Target, an AraC family transcriptional regulator from Pseudomonadota (possibly a single domain of it): MALRKFHEDPARAWSVAQLAREAALSRSGFFERFSRVMGVSPMTYLLTWRMALAKQWLCQDKMAVSEVAQRTGYGSSSTFTVAFTRHTGVSPARYGRTKTPVIAAG

Starting nanobody, numbered sequentially along the chain like the target: QVQLVESGGGLVQPGGSLRLSCAASRSISSIFAVGWYRQAPGKERESVASHSSYGVTIYADSVKGRFTISRDNAKNTVYLQMNSLKPEDTAVYYCTTYDEVTDELSWGQGTQVTVSS

A model of the two together, with the target as the first chain:
Amino acid sequence: MALRKFHEDPARAWSVAQLAREAALSRSGFFERFSRVMGVSPMTYLLTWRMALAKQWLCQDKMAVSEVAQRTGYGSSSTFTVAFTRHTGVSPARYGRTKTPVIAAG
Amino acid sequence: QVQLVESGGGLVQPGGSLRLSCAASRSISSIFAVGWYRQAPGKERESVASHSSYGVTIYADSVKGRFTISRDNAKNTVYLQMNSLKPEDTAVYYCTTYDEVTDELSWGQGTQVTVSS
């Protein structure tokens, strides 16, 4: 299903045309109905999904910010950091530290 | 084709709360998206809240922080918790689903919410 590929490959440079092609549906029909039910464009939805994955990777997996940036389709850690901070209100580094206590090594 | 029935609307004072329910005629756990729309008199129908099967939740800016969409898969029901209600929230609220396998949108009949003193 095209929506599964969209969610499973967040780093890909998706376009409206690529999403419609993967869905094997008319571009206008698919994205009109998608936008109607979700209330946002497919590209805004992708941003929201990328940020949800980033939060999980930073907190639960303790993934490095540079790797999170790459996996979410950002060209650099700094570009990702700007986008993430705008979305969540805190930097990726701070977000990962505030969600899980770090046990100090003596 | 899924049938959707909304309930829980009514008259409430500004600052009050309501919880809308949407009962589906069949399982919604496999349907890509569920959501709530509203239509005020003389205005276009607008999205209020939506939730995808991947856990993505989207709220209209006008309701962020006040409304919460949720679902109970065991009861096959979608909810909209509405807090801190304002007169501007007065509208008919519609439950909706999108089944990406059939490429179909489904709508309920609507439930009236009126916020006035």
């Amino acid at each position: 299903m095209a929506l599964r590929k969209f969610h499973e490959d967040p780093a890909r440079a998706w376009s409206v045309a690529q999403l419609a092609r993967e869905a094997a549906l008319s571009r206008s029909g698919f994205f009109e109905r998608f936008s109607r039910v979700m209330g946002v464009s497919p590209m805004t939805y992708l941003l929201t999904w990328r940020m949800a994955l980033a939060k999980q990777w930073l907190c639960q997996d303790k993934m490095a910010v540079s790797e999170v940036a790459q996996r979410t389709g950002y060209g650099s850690s700094s570009t990702f950091t700007v986008a993430f901070t705008r979305h969540t209100g805190v930097s990726p580094a701070r977000y990962g530290r505030t969600k899980t206590p770090v046990i100090a090594a003596g | 084709q899924v049938q959707l029935v909304e309930s829980g609307g009514g008259l409430v004072q500004p600052g009050g709360s309501l919880r809308l329910s949407c009962a589906a005629s069949r399982s919604i756990s496999s349907i890509f998206a569920v959501g709530w729309y509203r239509q005020a008199p003389g205005k276009e129908r607008e999205s209020v809240a939506s939730h995808s099967s991947y856990g993505v939740t989207i709220y209209a800016d006008s309701v962020k922080g006040r409304f919460t969409i949720s679902r109970d898969n065991a009861k096959n029901t979608v909810y909209l918790q509405m807090n801190s209600l304002k007169p501007e929230d007065t509208a008919v609220y519609y439950c909706t689903t999108y089944d990406e396998v059939t490429d179909e949108l489904s709508w309920g009949q609507g439930t009236q919410v009126t916020v006035s003193s």

Every structure here is computed, and every gain, loss or tie is an estimate rather than a measurement.

## V56->K

The binder's V56, in CDR2, rests against the target's Y45, T48 and W49. With lysine there, the variant scores far below the starting design and has no reliable pose. A long, charged side chain probably suits this largely aromatic patch poorly.

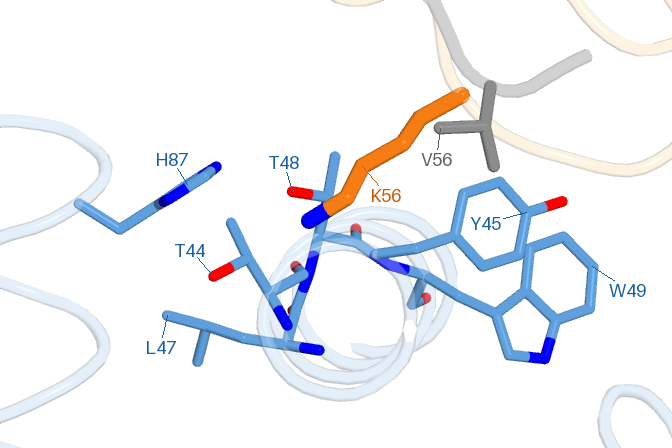
V56->K laid onto the earlier pose near target Y45, T48 and W49, with the old side chain gray, the new orange and target residues blue. These views use one predicted model apiece and draw its polar contacts as dashes; the description keeps to bonds found in a majority of the models.

## T97->V

T97, in CDR3, only grazes target V37. The prediction is essentially unchanged, so threonine stays. Valine finds no lasting contact, and although binder F32, A33 and E100 each give up some packing, position 97 seems to contribute little directly.

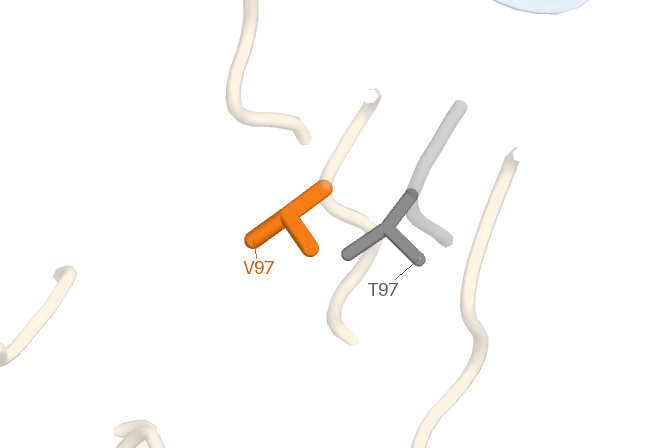
T97->V, with no target residue near enough to draw.

## Y98->F

This change removes the hydroxyl from a CDR3 ring lying against target R33 and V37. The variant scores level with the start and is not kept. Phenylalanine holds both contacts and adds target F30 and F34, so the hydroxyl looks dispensable, and extra contacts need not bring a gain.

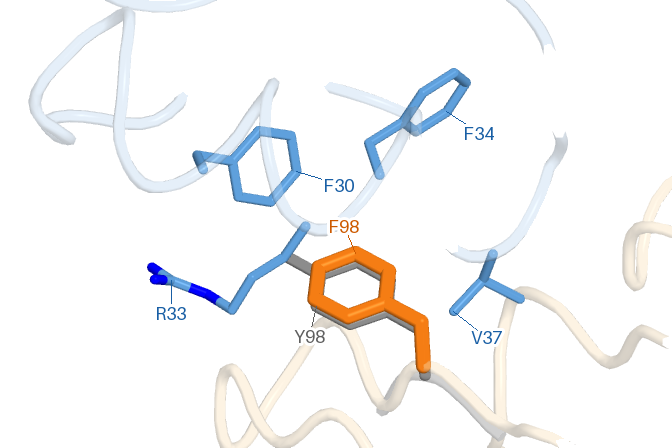
Y98->F beside target F30, R33, F34 and V37.

## F32->Y, Y54->N, I58->Y

In CDR1, F32 sits among target L3, H7, F34, M38 and Y45. In CDR2, Y54 touches target H7 and W49, and I58 touches target V40 and T48. The variant is a far poorer predicted binder, and its placement is uncertain. A buried hydroxyl at 32, a lost ring at 54 or crowding at 58 could each be responsible.

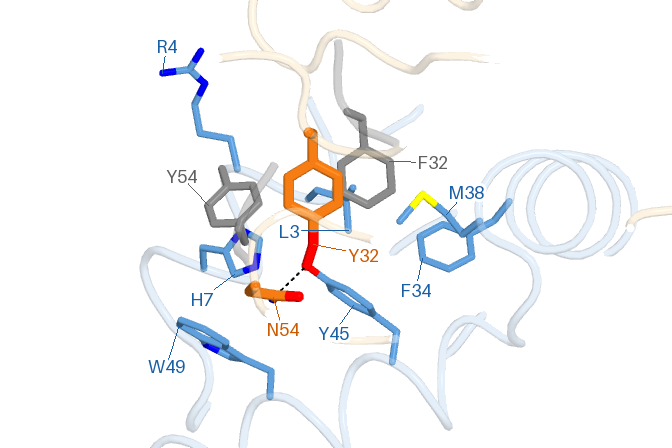
F32->Y and Y54->N near target L3, H7, F34, M38, Y45 and W49.

## S52->V

S52, in CDR2, lies against target M38 and Y45 and hydrogen-bonds to the latter. Valine comes out far behind in the prediction, with no dependable pose. It lacks a hydroxyl and adds a branch, probably where there is little room.

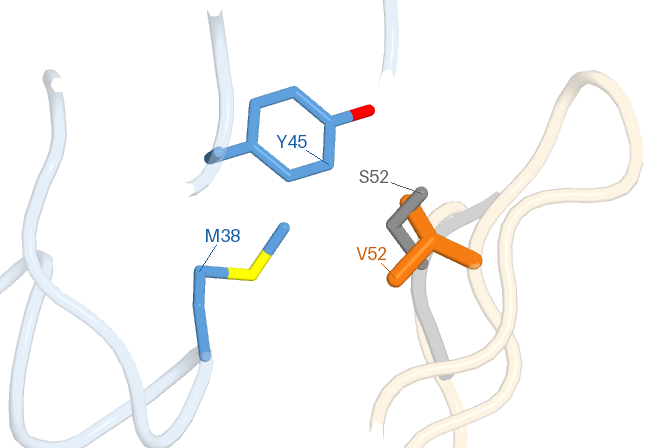
S52->V beside target M38 and Y45.

## V56->F, Y98->F, L105->Q

V56 meets target Y45, T48 and W49, Y98 meets target R33 and V37, and L105, in CDR3, meets target R36 and V37. Together the changes score far below the start, and the complex cannot be modelled with confidence. Y98->F was neutral alone, so suspicion falls on the bulk at 56 or the polarity at 105.

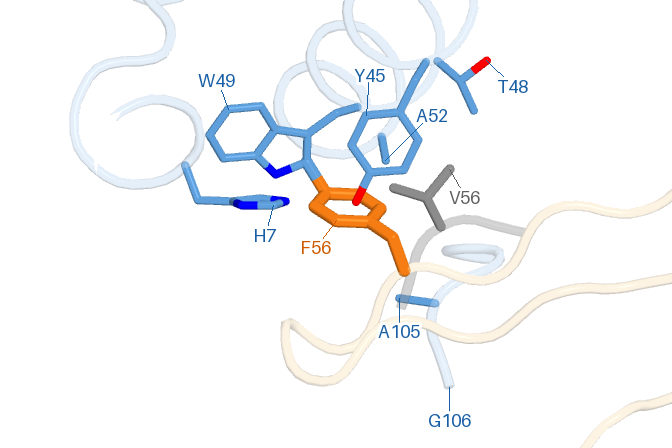
V56->F near target Y45, T48 and W49.

## T96->D, Y98->I, L105->M

Within CDR3, T96 brushes target V37, Y98 contacts target R33 and V37, and L105 contacts target R36 and V37. The prediction is a tie, and the starting design remains the best design so far.

The pose shifts: D96 forms a salt bridge with target R33, I98 touches target F34 and V37, and M105 disengages. Binder Y37 loses its hydrogen bond to the backbone of target R36, while binder R45 approaches that same positive residue. Gains and losses may cancel.

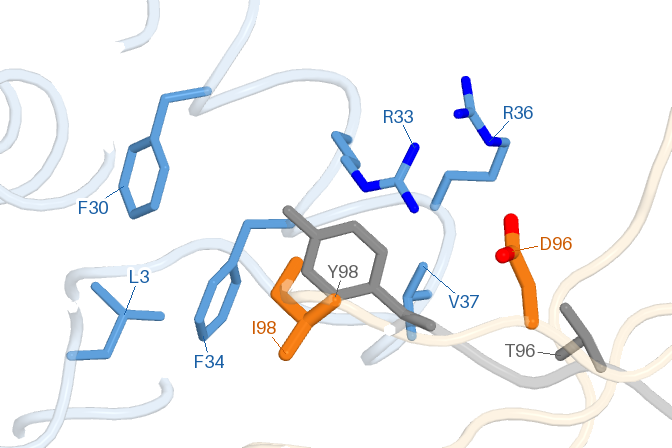
Y98->I and T96->D near target R33, F34, R36 and V37.

## A33->L

A33, in CDR1, touches target V37. Leucine makes a poorer predicted binder. It reaches target M38 too, but binder F32 loses target F34 and Y45, and binder S50 stops packing against target M38. The larger side chain seems to displace its neighbours.

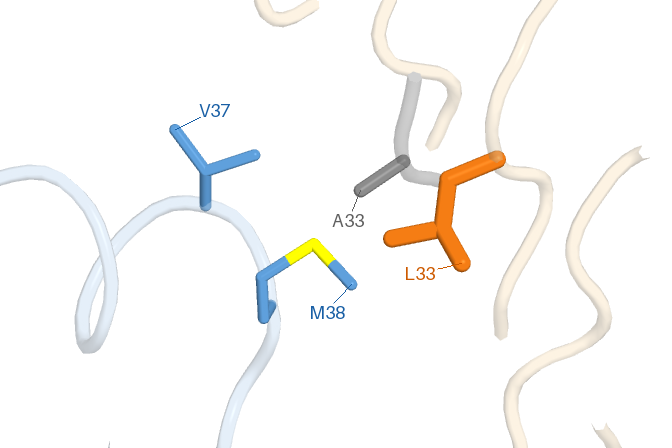
A33->L beside target V37 and M38.

## Y54->F, Y98->F, L105->Q

Y54 lies on target H7 and W49, Y98 on target R33 and V37, and L105 on target R36 and V37. The variant scores about even with the start and is set aside. Both rings keep their partners, and Q105 adds a hydrogen bond to target R36, though binder F32 loses some packing. Since the changes at 98 and 105 are tolerated here, V56->F probably caused the earlier drop.

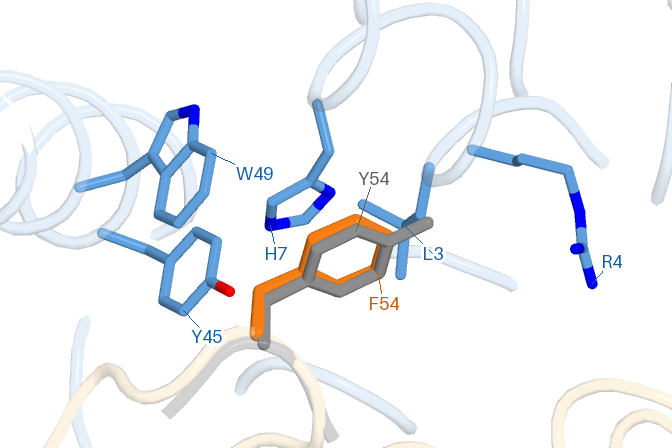
Y54->F near target H7 and W49.

## D103->W

D103, in CDR3, makes a salt bridge with target R33. Tryptophan comes out ahead in the prediction, and this variant becomes the best design so far.

The salt bridge is gone, but the ring settles against target A2, L3, A23, L25 and F30. Covering this hydrophobic patch is plausibly worth more than a charge pair, for which water competes. Binder A33 and E100 lose their contacts with target V37 and L3, respectively.

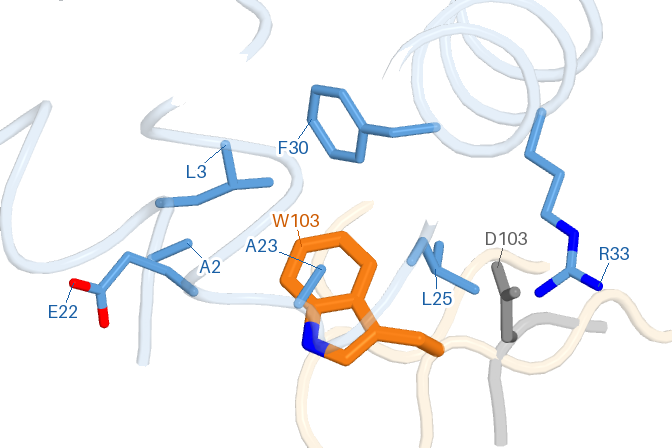
D103->W among target A2, L3, A23, L25, F30 and R33.

## G55->L

G55, in CDR2, skims A105 and G106 at the target's C-terminus. The variant scores below the W103 design. Leucine does pack against target G106, so the contacts do not explain the loss; the loop may need glycine's backbone freedom.

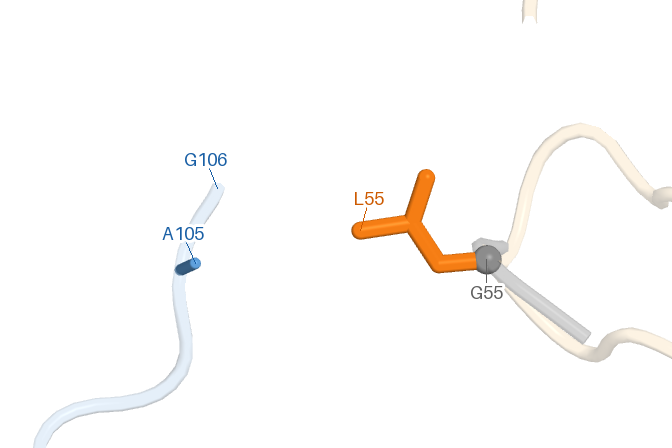
G55->L beside target A105 and G106.

## S52->P, G55->L, Y98->W

S52 touches target M38 and hydrogen-bonds to target Y45, G55 lies near the target's C-terminus, and Y98 contacts target R33 and V37. This combination falls far behind in the prediction, leaving no trustworthy pose. G55->L was already costly, and a rigid proline or a larger ring may compound that.

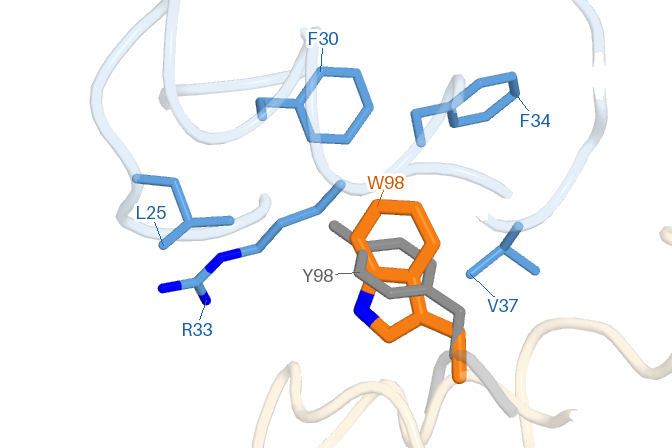
Y98->W near target F30, R33, F34 and V37.

## S52->P

Proline alone now replaces the serine that contacts target M38 and Y45. The variant is a poorer predicted binder than the best design so far. P52 keeps target M38 but loses target Y45, and binder S50 moves its hydrogen bond from the backbone of target M38 to that of V37. The lost hydroxyl and a rearranged CDR2 probably both matter.

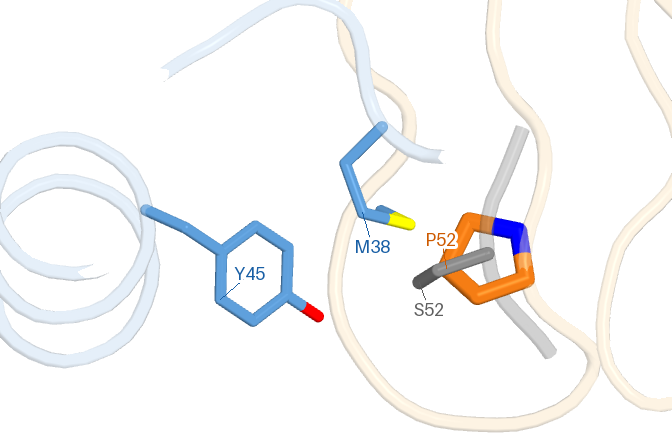
S52->P beside target M38 and Y45.

## Y54->Q, E100->V, W103->V

Y54 contacts target H7 and W49, E100 in CDR3 now touches target M1, and W103 covers the patch around target L25. The variant scores far below the best design so far and cannot be placed reliably. Removing aromatic rings from separate patches is a likely cause, though no change is isolated.

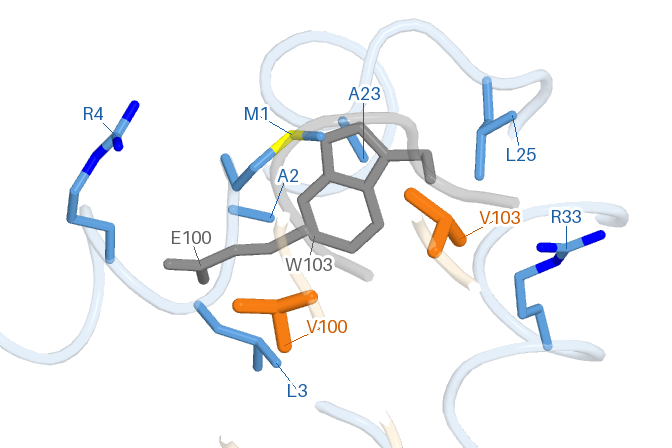
W103->V and E100->V near target M1, L3, A23 and L25.

## S52->T, Y54->F, Y98->F

S52 meets target M38 and Y45, Y54 meets target H7 and W49, and Y98 meets target R33 and V37. These conservative changes come out behind in the prediction. T52 preserves serine's contacts, hydrogen bond included, while F54 adds target R4 and F98 loses target R33. Both phenylalanines were tolerated before W103 arrived, which tentatively implicates threonine's extra methyl group.

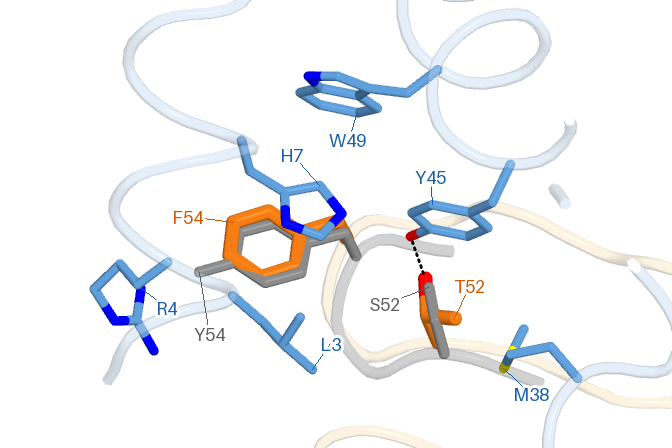
Y54->F and S52->T near target R4, H7, M38, Y45 and W49.

## S50->G

S50, in CDR2, packs against target M38 and hydrogen-bonds to its backbone. Glycine scores below the best design so far. It only brushes target V37 and M38, suggesting that serine's small polar side chain helps anchor the binder.

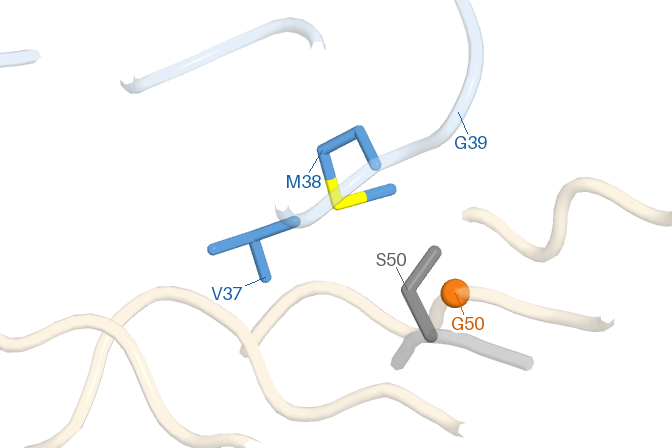
S50->G near target V37, M38 and G39.

## V56->F, E100->L, W103->D

V56 rests on target Y45, T48 and W49, E100 on target M1, and W103 on the patch around target L25. The result is a far poorer predicted binder without a credible pose. Restoring aspartate undoes the earlier gain, and phenylalanine may again crowd position 56; the effect of L100 is unknown.

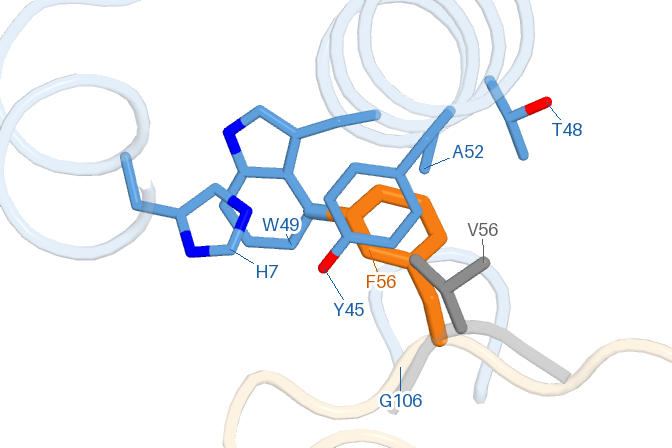
V56->F beside target Y45, T48 and W49.

## Y54->W, V101->D, E104->D

Y54 touches target H7 and W49, while V101 and E104, in CDR3, have no lasting target contact. The variant scores above the W103 design, and all three changes are carried forward.

W54 keeps the old partners, adds target M1 and R4, and hydrogen-bonds to target H7. D104 forms a salt bridge with target R36, while D101 stays unengaged. The broader ring and the new charge pair may both help, but their shares cannot be separated.

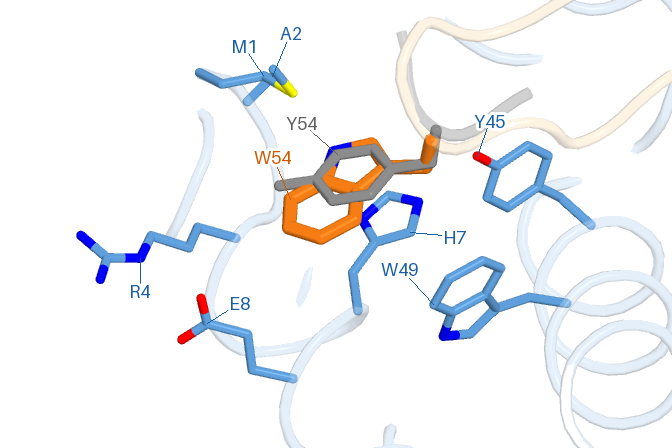
Y54->W among target M1, R4, H7 and W49.

## W54->Q

W54 spans target M1, R4, H7 and W49. Glutamine comes out far behind in the prediction, so tryptophan stays. Q54 still touches target H7 and W49 but loses the other partners and the hydrogen bond, and binder S52 slips off target M38. This site appears to need a broad aromatic face.

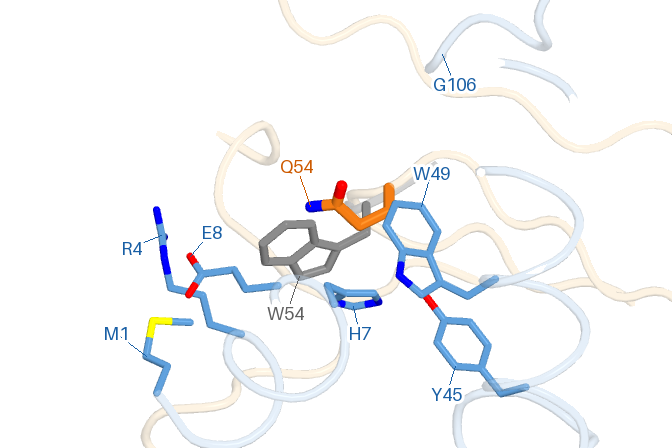
W54->Q near target M1, R4, H7 and W49.

## What the predictions favor

The best design overall carries Y54->W, V101->D, D103->W and E104->D: QVQLVESGGGLVQPGGSLRLSCAASRSISSIFAVGWYRQAPGKERESVASHSSWGVTIYADSVKGRFTISRDNAKNTVYLQMNSLKPEDTAVYYCTTYDEDTWDLSWGQGTQVTVSS

It is a far better predicted binder than the start, although its modelled interface is only moderately confident.

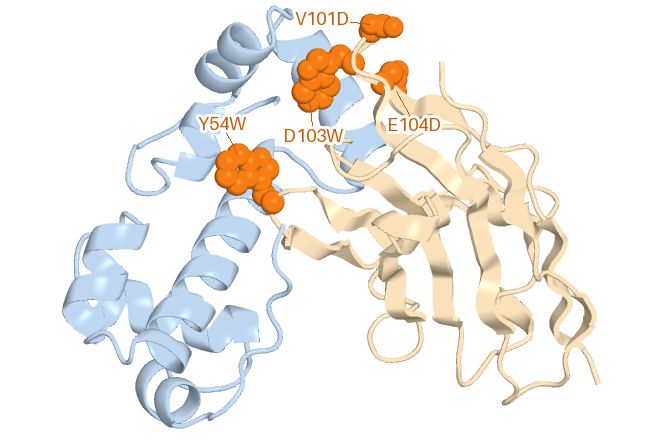
The final complex, with the target pale blue, the binder pale orange and the changed side chains as orange spheres.

The predictions favor aromatic side chains at two binder positions: W54 against target M1, R4, H7 and W49, and W103 against target A23 and L25. Hydrophobic F32, V56 and I58 supply further packing, with V56 facing target Y45, T48 and W49. The small serines at 50 and 52 provide hydrogen bonds to the target's M38 backbone and Y45, respectively.

Around target R36, the modelled interface uses a salt bridge from binder D104 and a hydrogen bond from framework Y37 to the backbone. Binder positions 98 and 105, beside target V37, are more forgiving.

The predictions argue against charge, and probably bulk, at binder position 56, and against a non-aromatic polar side chain at 54. They also disfavor replacing either serine, enlarging A33 or G55 to leucine, and giving up the tryptophan at 103.